# Nanobody substitutions against ribosomal protein uL13

The target was large ribosomal subunit protein uL13 from the Parcubacteria group.

Target sequence: MNSSTKQKQSIKETSNTITLEATGYSLGRLAALVAYYLQDKHKPSYAPNKAGETIVKVTNIGGINFKANKLKTKTYYWHTGYIGHLKEATLEELWRKNPEKVFRMAVRGMLPKNKLRDRRLLRLKIS

Starting nanobody, numbered sequentially along the chain: EVQLVESGGGLVQPGGSLRLSCTASGMSYTPYLMGWYRQAPGNQRELAATIDVVRYTDYADSVKGRFTISRDKNTVYLQMNSLKPEDTAVYYCHLEIIGDSGPTTGYWGQGTQVTVSS

Backbone model:
Amino acid sequence: MNSSTKQKQSIKETSNTITLEATGYSLGRLAALVAYYLQDKHKPSYAPNKAGETIVKVTNIGGINFKANKLKTKTYYWHTGYIGHLKEATLEELWRKNPEKVFRMAVRGMLPKNKLRDRRLLRLKIS
Amino acid sequence: EVQLVESGGGLVQPGGSLRLSCTASGMSYTPYLMGWYRQAPGNQRELAATIDVVRYTDYADSVKGRFTISRDKNTVYLQMNSLKPEDTAVYYCHLEIIGDSGPTTGYWGQGTQVTVSS
């Protein structure tokens, strides 16, 4: 910002978008920041029983830094719809296939486990 | 208007401890980043420590292991242990606010003197 205390363009109170540029962040740090803003924790109006209104845009998730061994050692598990059909994949495999999904899973894991979680996740926009 | 109230500086012997605090008010949103920069006479202002809203921290190499930053919403604290004469400087509270559609805006305190001397 190259103006003193006054913004060159006014910031509207009704505009509820926070944009985070992903380059250089770790997956965990960025996911935690996104979860923080999706809950409106930055606002005085925050309440744990309110879904929130902030839209969080994340750009350039390909720029996320991973620790050297984490891509090959972190493993995810899921079921394919039938009892006894457990699948597994490393973070590297999932990130290569669909980095947006991996990031959404990370953010989902940082959100409180309640009925608001998936509603909050809808306000995450990845580009 | 954003206001920063700093406290905790002073004179201390080498090896001593001080705790700085800075409370920010007058903003619509909790600051994204809060921290401390320092400036010794004749030198450029340099980072000492920062902490973000999810408590990720960044420290200058010269203070790692001796300084600890923490925050409680709009108040940031810097615990300075094992102080050395080289830590003598004016310490400035700094914060950055992410607007809901605008760019990040930074604010500076007026500074508090820390002097480490026998």

All structures and binding effects below were computed rather than measured, so experiments might show something different.

## CDR1 and CDR3

The first mutant was p.Tyr29Asp/p.Ser101His. In the starting binder, Tyr29 of CDR1 rested against target loop residues His42 and Lys43, while Ser101 of CDR3 grazed target Ser15 and Thr17. With both substitutions in place, the binder appeared in the model to fall far short of the starting design, which remained the running best. No reliable pose emerged. A short carboxylate probably could not cover the surface that the aromatic ring had covered, although the histidine may have contributed too.

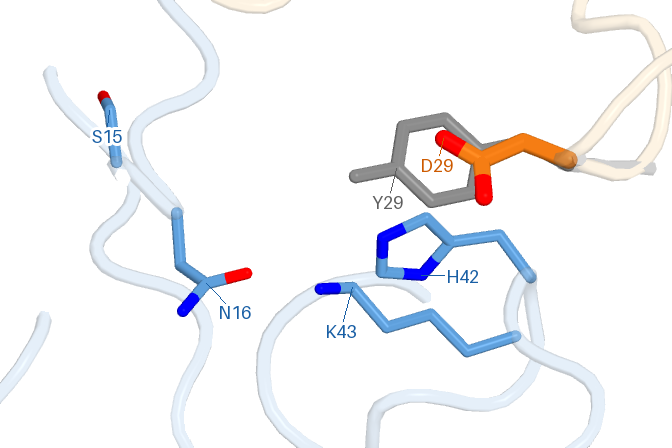
Close-up of p.Tyr29Asp with target Ser15, Asn16, His42 and Lys43, showing the old side chain in gray, the new one in orange and target residues in blue. Throughout, dashed lines are the polar contacts of just the one model drawn; the text counts only contacts that most of the models share.

The next mutant, p.Gly99Arg/p.Ser101Asp, changed two CDR3 residues. Gly99 had brushed target Thr17 and Ile18, and Ser101 had brushed target Ser15 and Thr17. For this binder, the predicted association with the target was favored over the running best, and both substitutions were carried forward. Arg99 stayed in only light contact, whereas Asp101 formed a backbone-to-backbone hydrogen bond with Thr17, which lies in a target strand. The pair may have settled CDR3 into a shape suited to that strand. Because the bond used no side-chain atoms and the substitutions came together, neither could be credited alone.

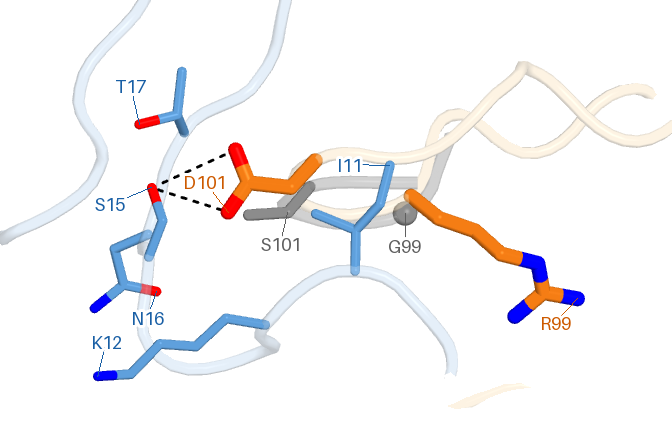
Close-up of p.Gly99Arg/p.Ser101Asp with target Ile11, Lys12, Ser15, Asn16 and Thr17.

Farther along CDR3, p.Gly106Asp replaced a glycine that had no persistent contact with the target. In silico, the substitution lowered affinity, and it was dropped. Asp106 made no lasting contact either, so the interface did not explain the result. Glycine tolerates backbone angles that other residues resist, and the loop may have relied on that freedom.

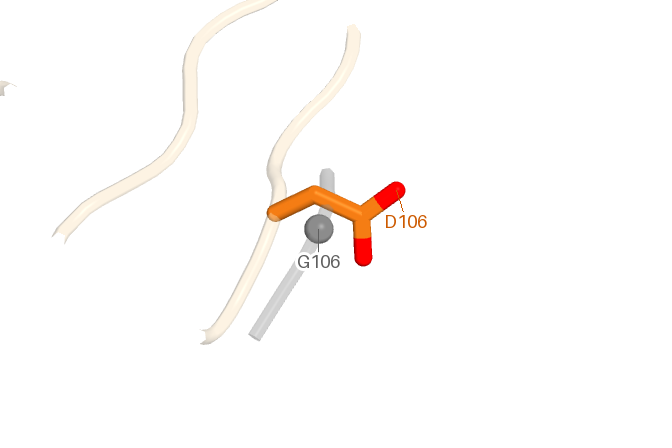
Close-up of p.Gly106Asp, with no target residue near enough to be drawn.

In CDR1, p.Ser28Asp/p.Tyr32Pro altered one peripheral and one well-engaged position. Ser28 had skimmed target His42 and Pro44, while Tyr32 had hydrogen-bonded to target Tyr25 and Arg29 and leaned on target Leu33. The model indicated that the pair strongly disfavored complex formation, and it was not kept. The mutant could not be placed on the target with confidence. A proline directly after binder Pro31 might have distorted the loop while offering little reach toward Leu33, but its effect could not be separated from that of Asp28.

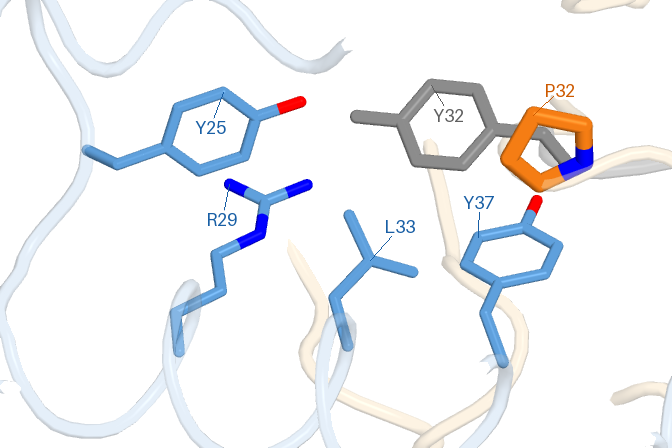
Close-up of p.Tyr32Pro with target Tyr25, Arg29, Leu33 and Tyr37.

## Around the target helix

The substitution p.Tyr56Leu was made in CDR2, where the tyrosine lay against Arg29 of the target helix. As far as predicted binding went, it was highly detrimental, and Tyr56 was retained. No dependable binding mode was found. An aromatic ring offers arginine a flat face and a possible cation–π interaction, which a branched aliphatic chain cannot reproduce. Hydrophobicity alone therefore seemed insufficient here.

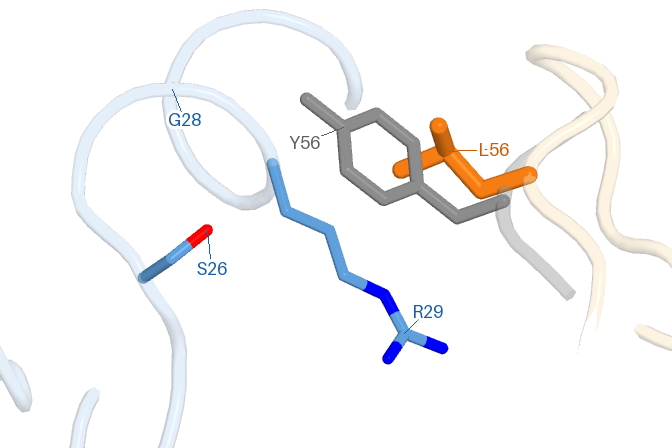
Close-up of p.Tyr56Leu with target Ser26, Gly28 and Arg29.

Back in CDR1, p.Ser28Pro changed the serine that sat at the fringe of target His42 and Pro44. Carrying it, the binder was predicted to bind about as well as the running best, which stayed unchanged. Pro28 made the same glancing contacts. The position apparently needed neither the hydroxyl nor a flexible backbone.

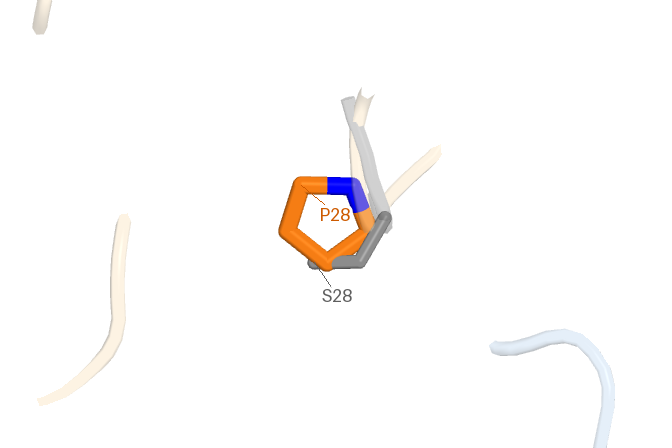
Close-up of p.Ser28Pro, with no target residue within drawing range.

The mutant p.Tyr32Ile replaced the CDR1 tyrosine that hydrogen-bonded to target Tyr25 and Arg29 and contacted target Leu33. With this substitution in place, the modelled binder appeared to outbind the running best, and it took over that role. Ile32 gave up the hydrogen bonds but nestled against target Leu33 and Tyr37. Elsewhere, binder Asp52 gained contact with target Leu33 and binder Ile98 with target Leu20, while binder Thr30 lost its backbone hydrogen bond to target His42. A compact hydrophobic side chain probably let the binder sit more closely on this nonpolar patch, which seemed to outweigh the lost polar contacts.

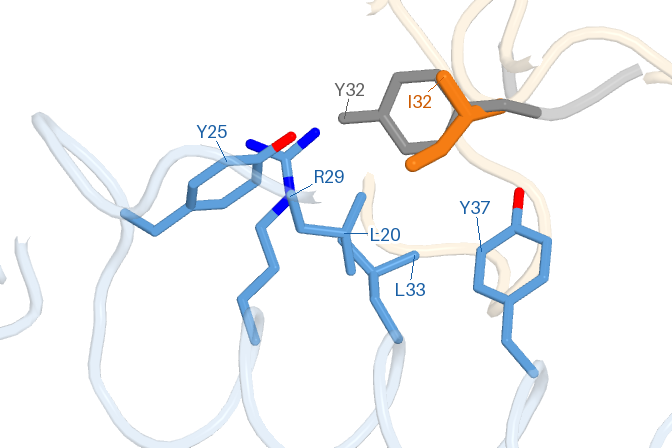
Close-up of p.Tyr32Ile with target Leu20, Tyr25, Arg29, Leu33 and Tyr37.

## The target strand and its neighbors

The pair p.Ile98Met/p.Asp101Leu was introduced into CDR3. Ile98 had fitted against target Ile18, Leu20 and Tyr37, and Asp101 had contacted target Ser15 while making its backbone bond to target Thr17. For this mutant, the computed association was heavily disfavored relative to the running best, and both substitutions were discarded. The model gave no trustworthy pose. Flexible methionine may have filled the patch less well than β-branched isoleucine, or leucine may have been ill-suited to the polar surroundings of position 101.

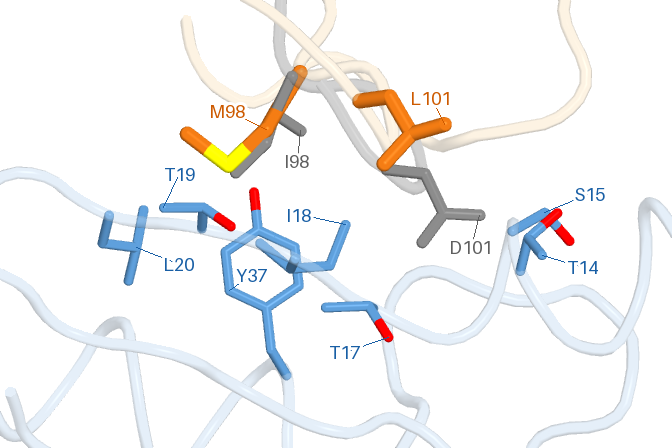
Close-up of p.Ile98Met/p.Asp101Leu with target Ser15, Thr17, Ile18, Leu20 and Tyr37.

The mutant p.Thr30Ile/p.Ile98Thr combined a CDR1 residue that only grazed target Tyr36 with the CDR3 isoleucine that met target Ile18, Leu20 and Tyr37. In silico, it sharply reduced affinity, and the running best stood. Its placement on the target was uncertain. Threonine keeps the β-branch but is smaller and polar, so it plausibly served the hydrophobic patch poorly. A contribution from Ile30 could not be excluded.

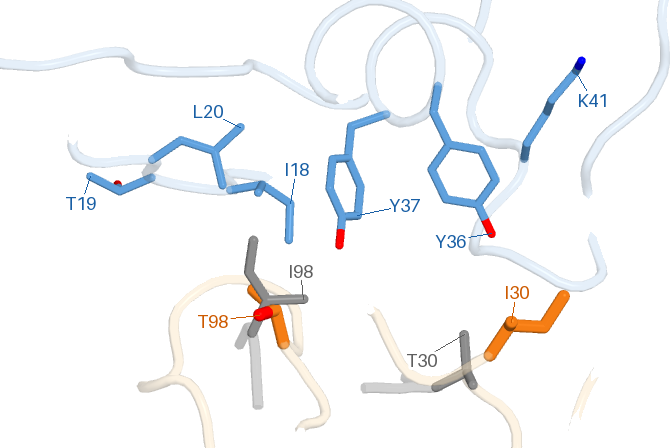
Close-up of p.Thr30Ile/p.Ile98Thr with target Ile18, Leu20, Tyr36, Tyr37 and Lys41.

## Contacts with the target's basic residues

In p.Tyr29Glu/p.Tyr56Arg, charged residues replaced two binder tyrosines, Tyr29 beside target His42 and Lys43, and Tyr56 beside target Arg29. The combination was predicted to disfavor complex formation severely and was set aside. The binder adopted a different pose, in which Glu29 had no steady partner and Arg56 lay against target Leu20. Losing both rings probably undermined the original arrangement, where Arg56 would also have faced the like charge of target Arg29.

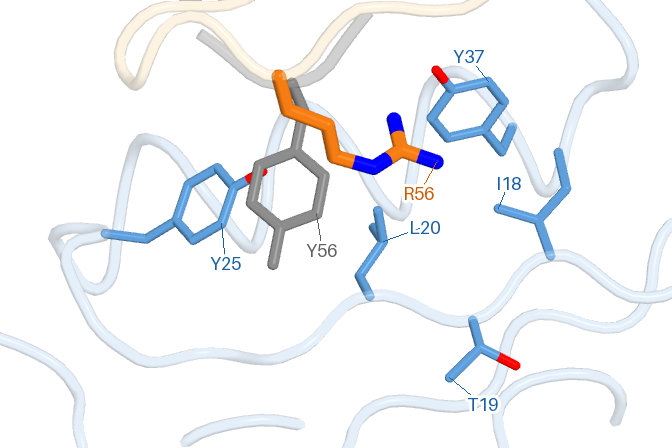
Close-up of p.Tyr56Arg with target Ile18, Thr19, Leu20, Tyr25 and Tyr37, with the earlier binder superposed on the mutant's pose.

The CDR2 substitution p.Asp52Ile removed an aspartate that formed a salt bridge with target Arg29 and touched target Leu33. For modelled binding, it was very detrimental, so Asp52 stayed. No convincing pose was obtained. Isoleucine might suit a leucine neighbor, but it would leave the arginine without its countercharge, which suggested that the salt bridge was the more valuable interaction.

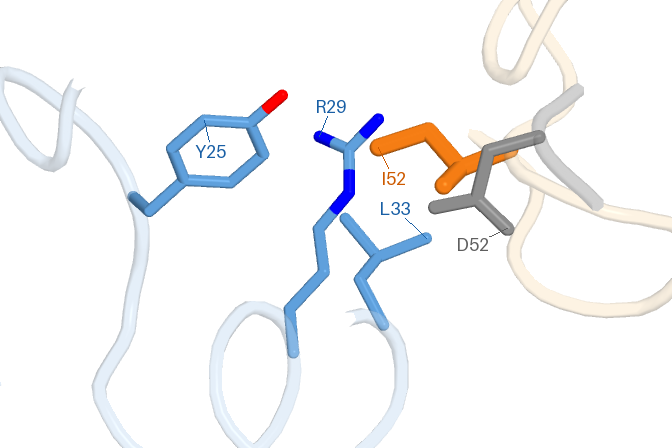
Close-up of p.Asp52Ile with target Tyr25, Arg29 and Leu33, with the mutant superposed on the earlier design's pose.

The single substitution p.Tyr29Ser shortened the CDR1 side chain that lay along target His42 and Lys43. Carrying it, the binder was expected to bind far worse than the running best, and the tyrosine was kept. Ser29 only brushed His42 and no longer reached Lys43. This isolated the importance of position 29 and implied that a hydroxyl could not stand in for the ring's broad surface, in keeping with the earlier aspartate and glutamate mutants.

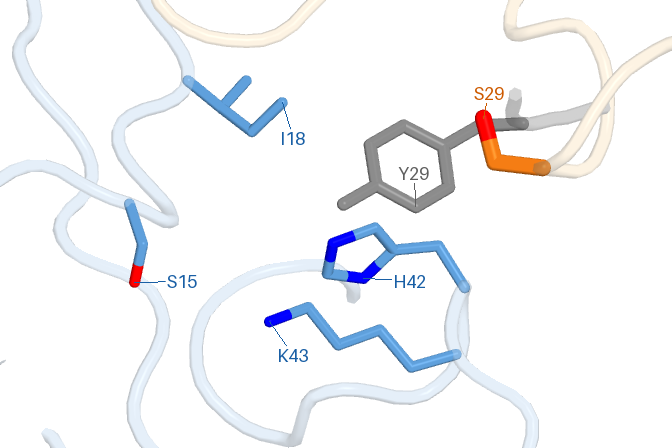
Close-up of p.Tyr29Ser with target Ser15, Ile18, His42 and Lys43.

## Along the CDR3 loop

With p.Thr104Asp, a negative charge replaced a CDR3 threonine that made only faint contact with target Thr19. The resulting binder appeared, by prediction, to underperform the running best by a wide margin, and it was not pursued. It yielded no credible pose. So slight a contact did not account for the size of the effect. One possibility was that the β-branched threonine helped hold the loop in shape.

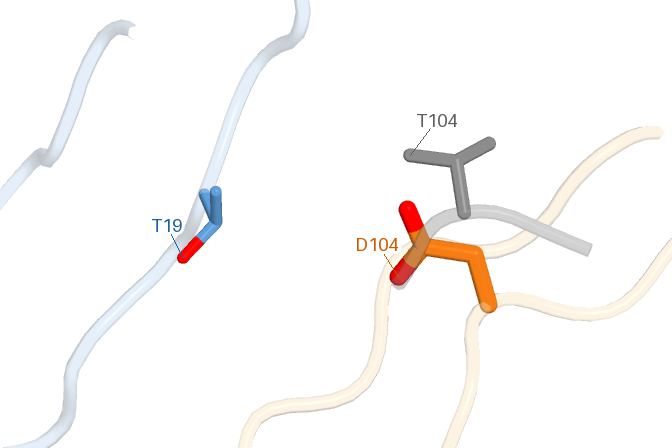
Close-up of p.Thr104Asp with target Thr19.

The mutant p.Ile98Thr/p.Asp100Thr placed two threonines in CDR3. Ile98 had engaged target Ile18, Leu20 and Tyr37, and Asp100 had rested on target Ser15. Its predicted association was strongly disfavored relative to the running best, so neither substitution was adopted. Thr100 hydrogen-bonded to the backbone of Ser15 and contacted target Ser15, Asn16 and Ile18, but Thr98 kept only Ile18. The added contacts at the loop's edge may have failed to repay the lost hydrophobic packing, though neither substitution was tested alone.

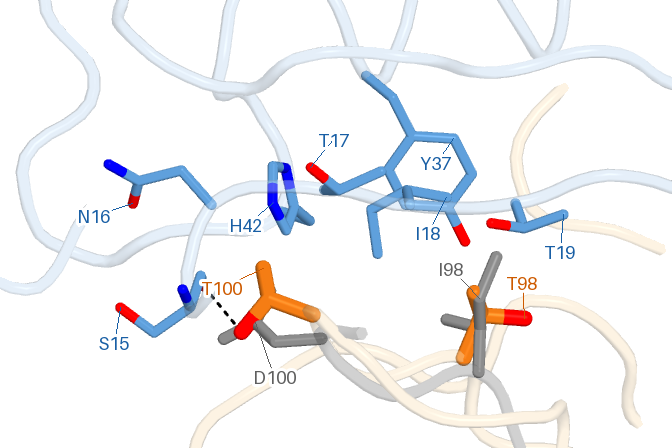
Close-up of p.Ile98Thr/p.Asp100Thr with target Ser15, Asn16, Ile18, Tyr37 and His42.

In p.Tyr29Ser/p.Gly102Ile, the CDR1 tyrosine against target His42 and Lys43 was changed together with a CDR3 glycine that had no stable target contact. In silico, the pair greatly lowered affinity, and it was not carried forward. Ser29 again just grazed His42, and Ile102 found no lasting partner. Binder Asp52 also lost contact with target Leu33, as did binder Ile98 with target Tyr37. Since p.Tyr29Ser alone had caused a large predicted loss, it was probably sufficient here, and the effect of Ile102 remained unclear.

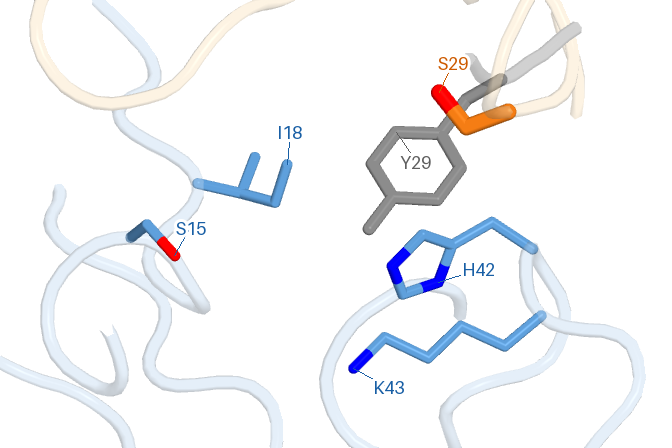
Close-up of p.Tyr29Ser with target Ser15, Ile18, His42 and Lys43.

## The whole interface

The best design overall carried p.Tyr32Ile/p.Gly99Arg/p.Ser101Asp. It was predicted to bind far better than the starting nanobody, with a confidently modelled interface.

Final sequence: EVQLVESGGGLVQPGGSLRLSCTASGMSYTPILMGWYRQAPGNQRELAATIDVVRYTDYADSVKGRFTISRDKNTVYLQMNSLKPEDTAVYYCHLEIIRDDGPTTGYWGQGTQVTVSS

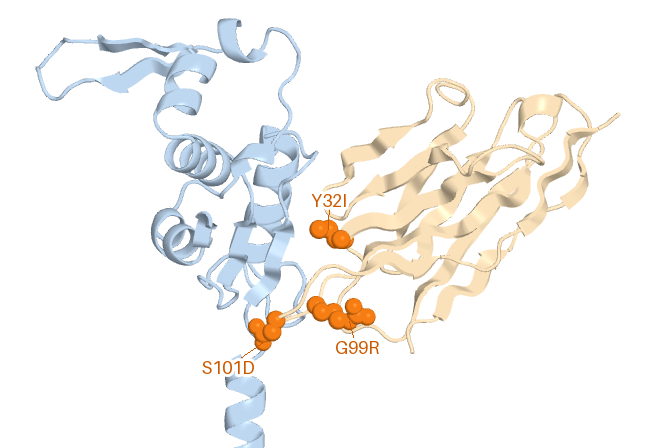
The whole final complex, with the target in pale blue, the binder in pale orange and the side chains that differ from the start as orange spheres.

The predictions favored a hydrophobic center flanked by aromatic and polar contacts. At the center, binder Ile32 met target Leu33 and Tyr37, and was preferred to tyrosine despite the hydrogen bonds it gave up. Binder Ile98 covered target Ile18, Leu20 and Tyr37, and every mutant that replaced it fared much worse, though always with a second substitution. Binder Val53 and Val54, never varied, together supplied nonpolar contact with target Ala32, Leu33 and Tyr36.

On the flanks, the models favored an acidic residue at binder position 52 and an aromatic ring at 56, both facing target Arg29, along with a ring at binder position 29 against target His42 and Lys43. In CDR3, Asp100 and Asp101 lay against target Ser15, and the Arg99/Asp101 pair came with a backbone bond to target Thr17.

The predictions argued against trading binder Tyr29 or Tyr56 for small, aliphatic or charged residues, removing the charge at 52, or making 98 smaller and polar. Proline was tolerated at binder position 28 but was suspect at 32. Aspartate was best avoided at 104 and 106, even though those binder positions made little or no contact with the target.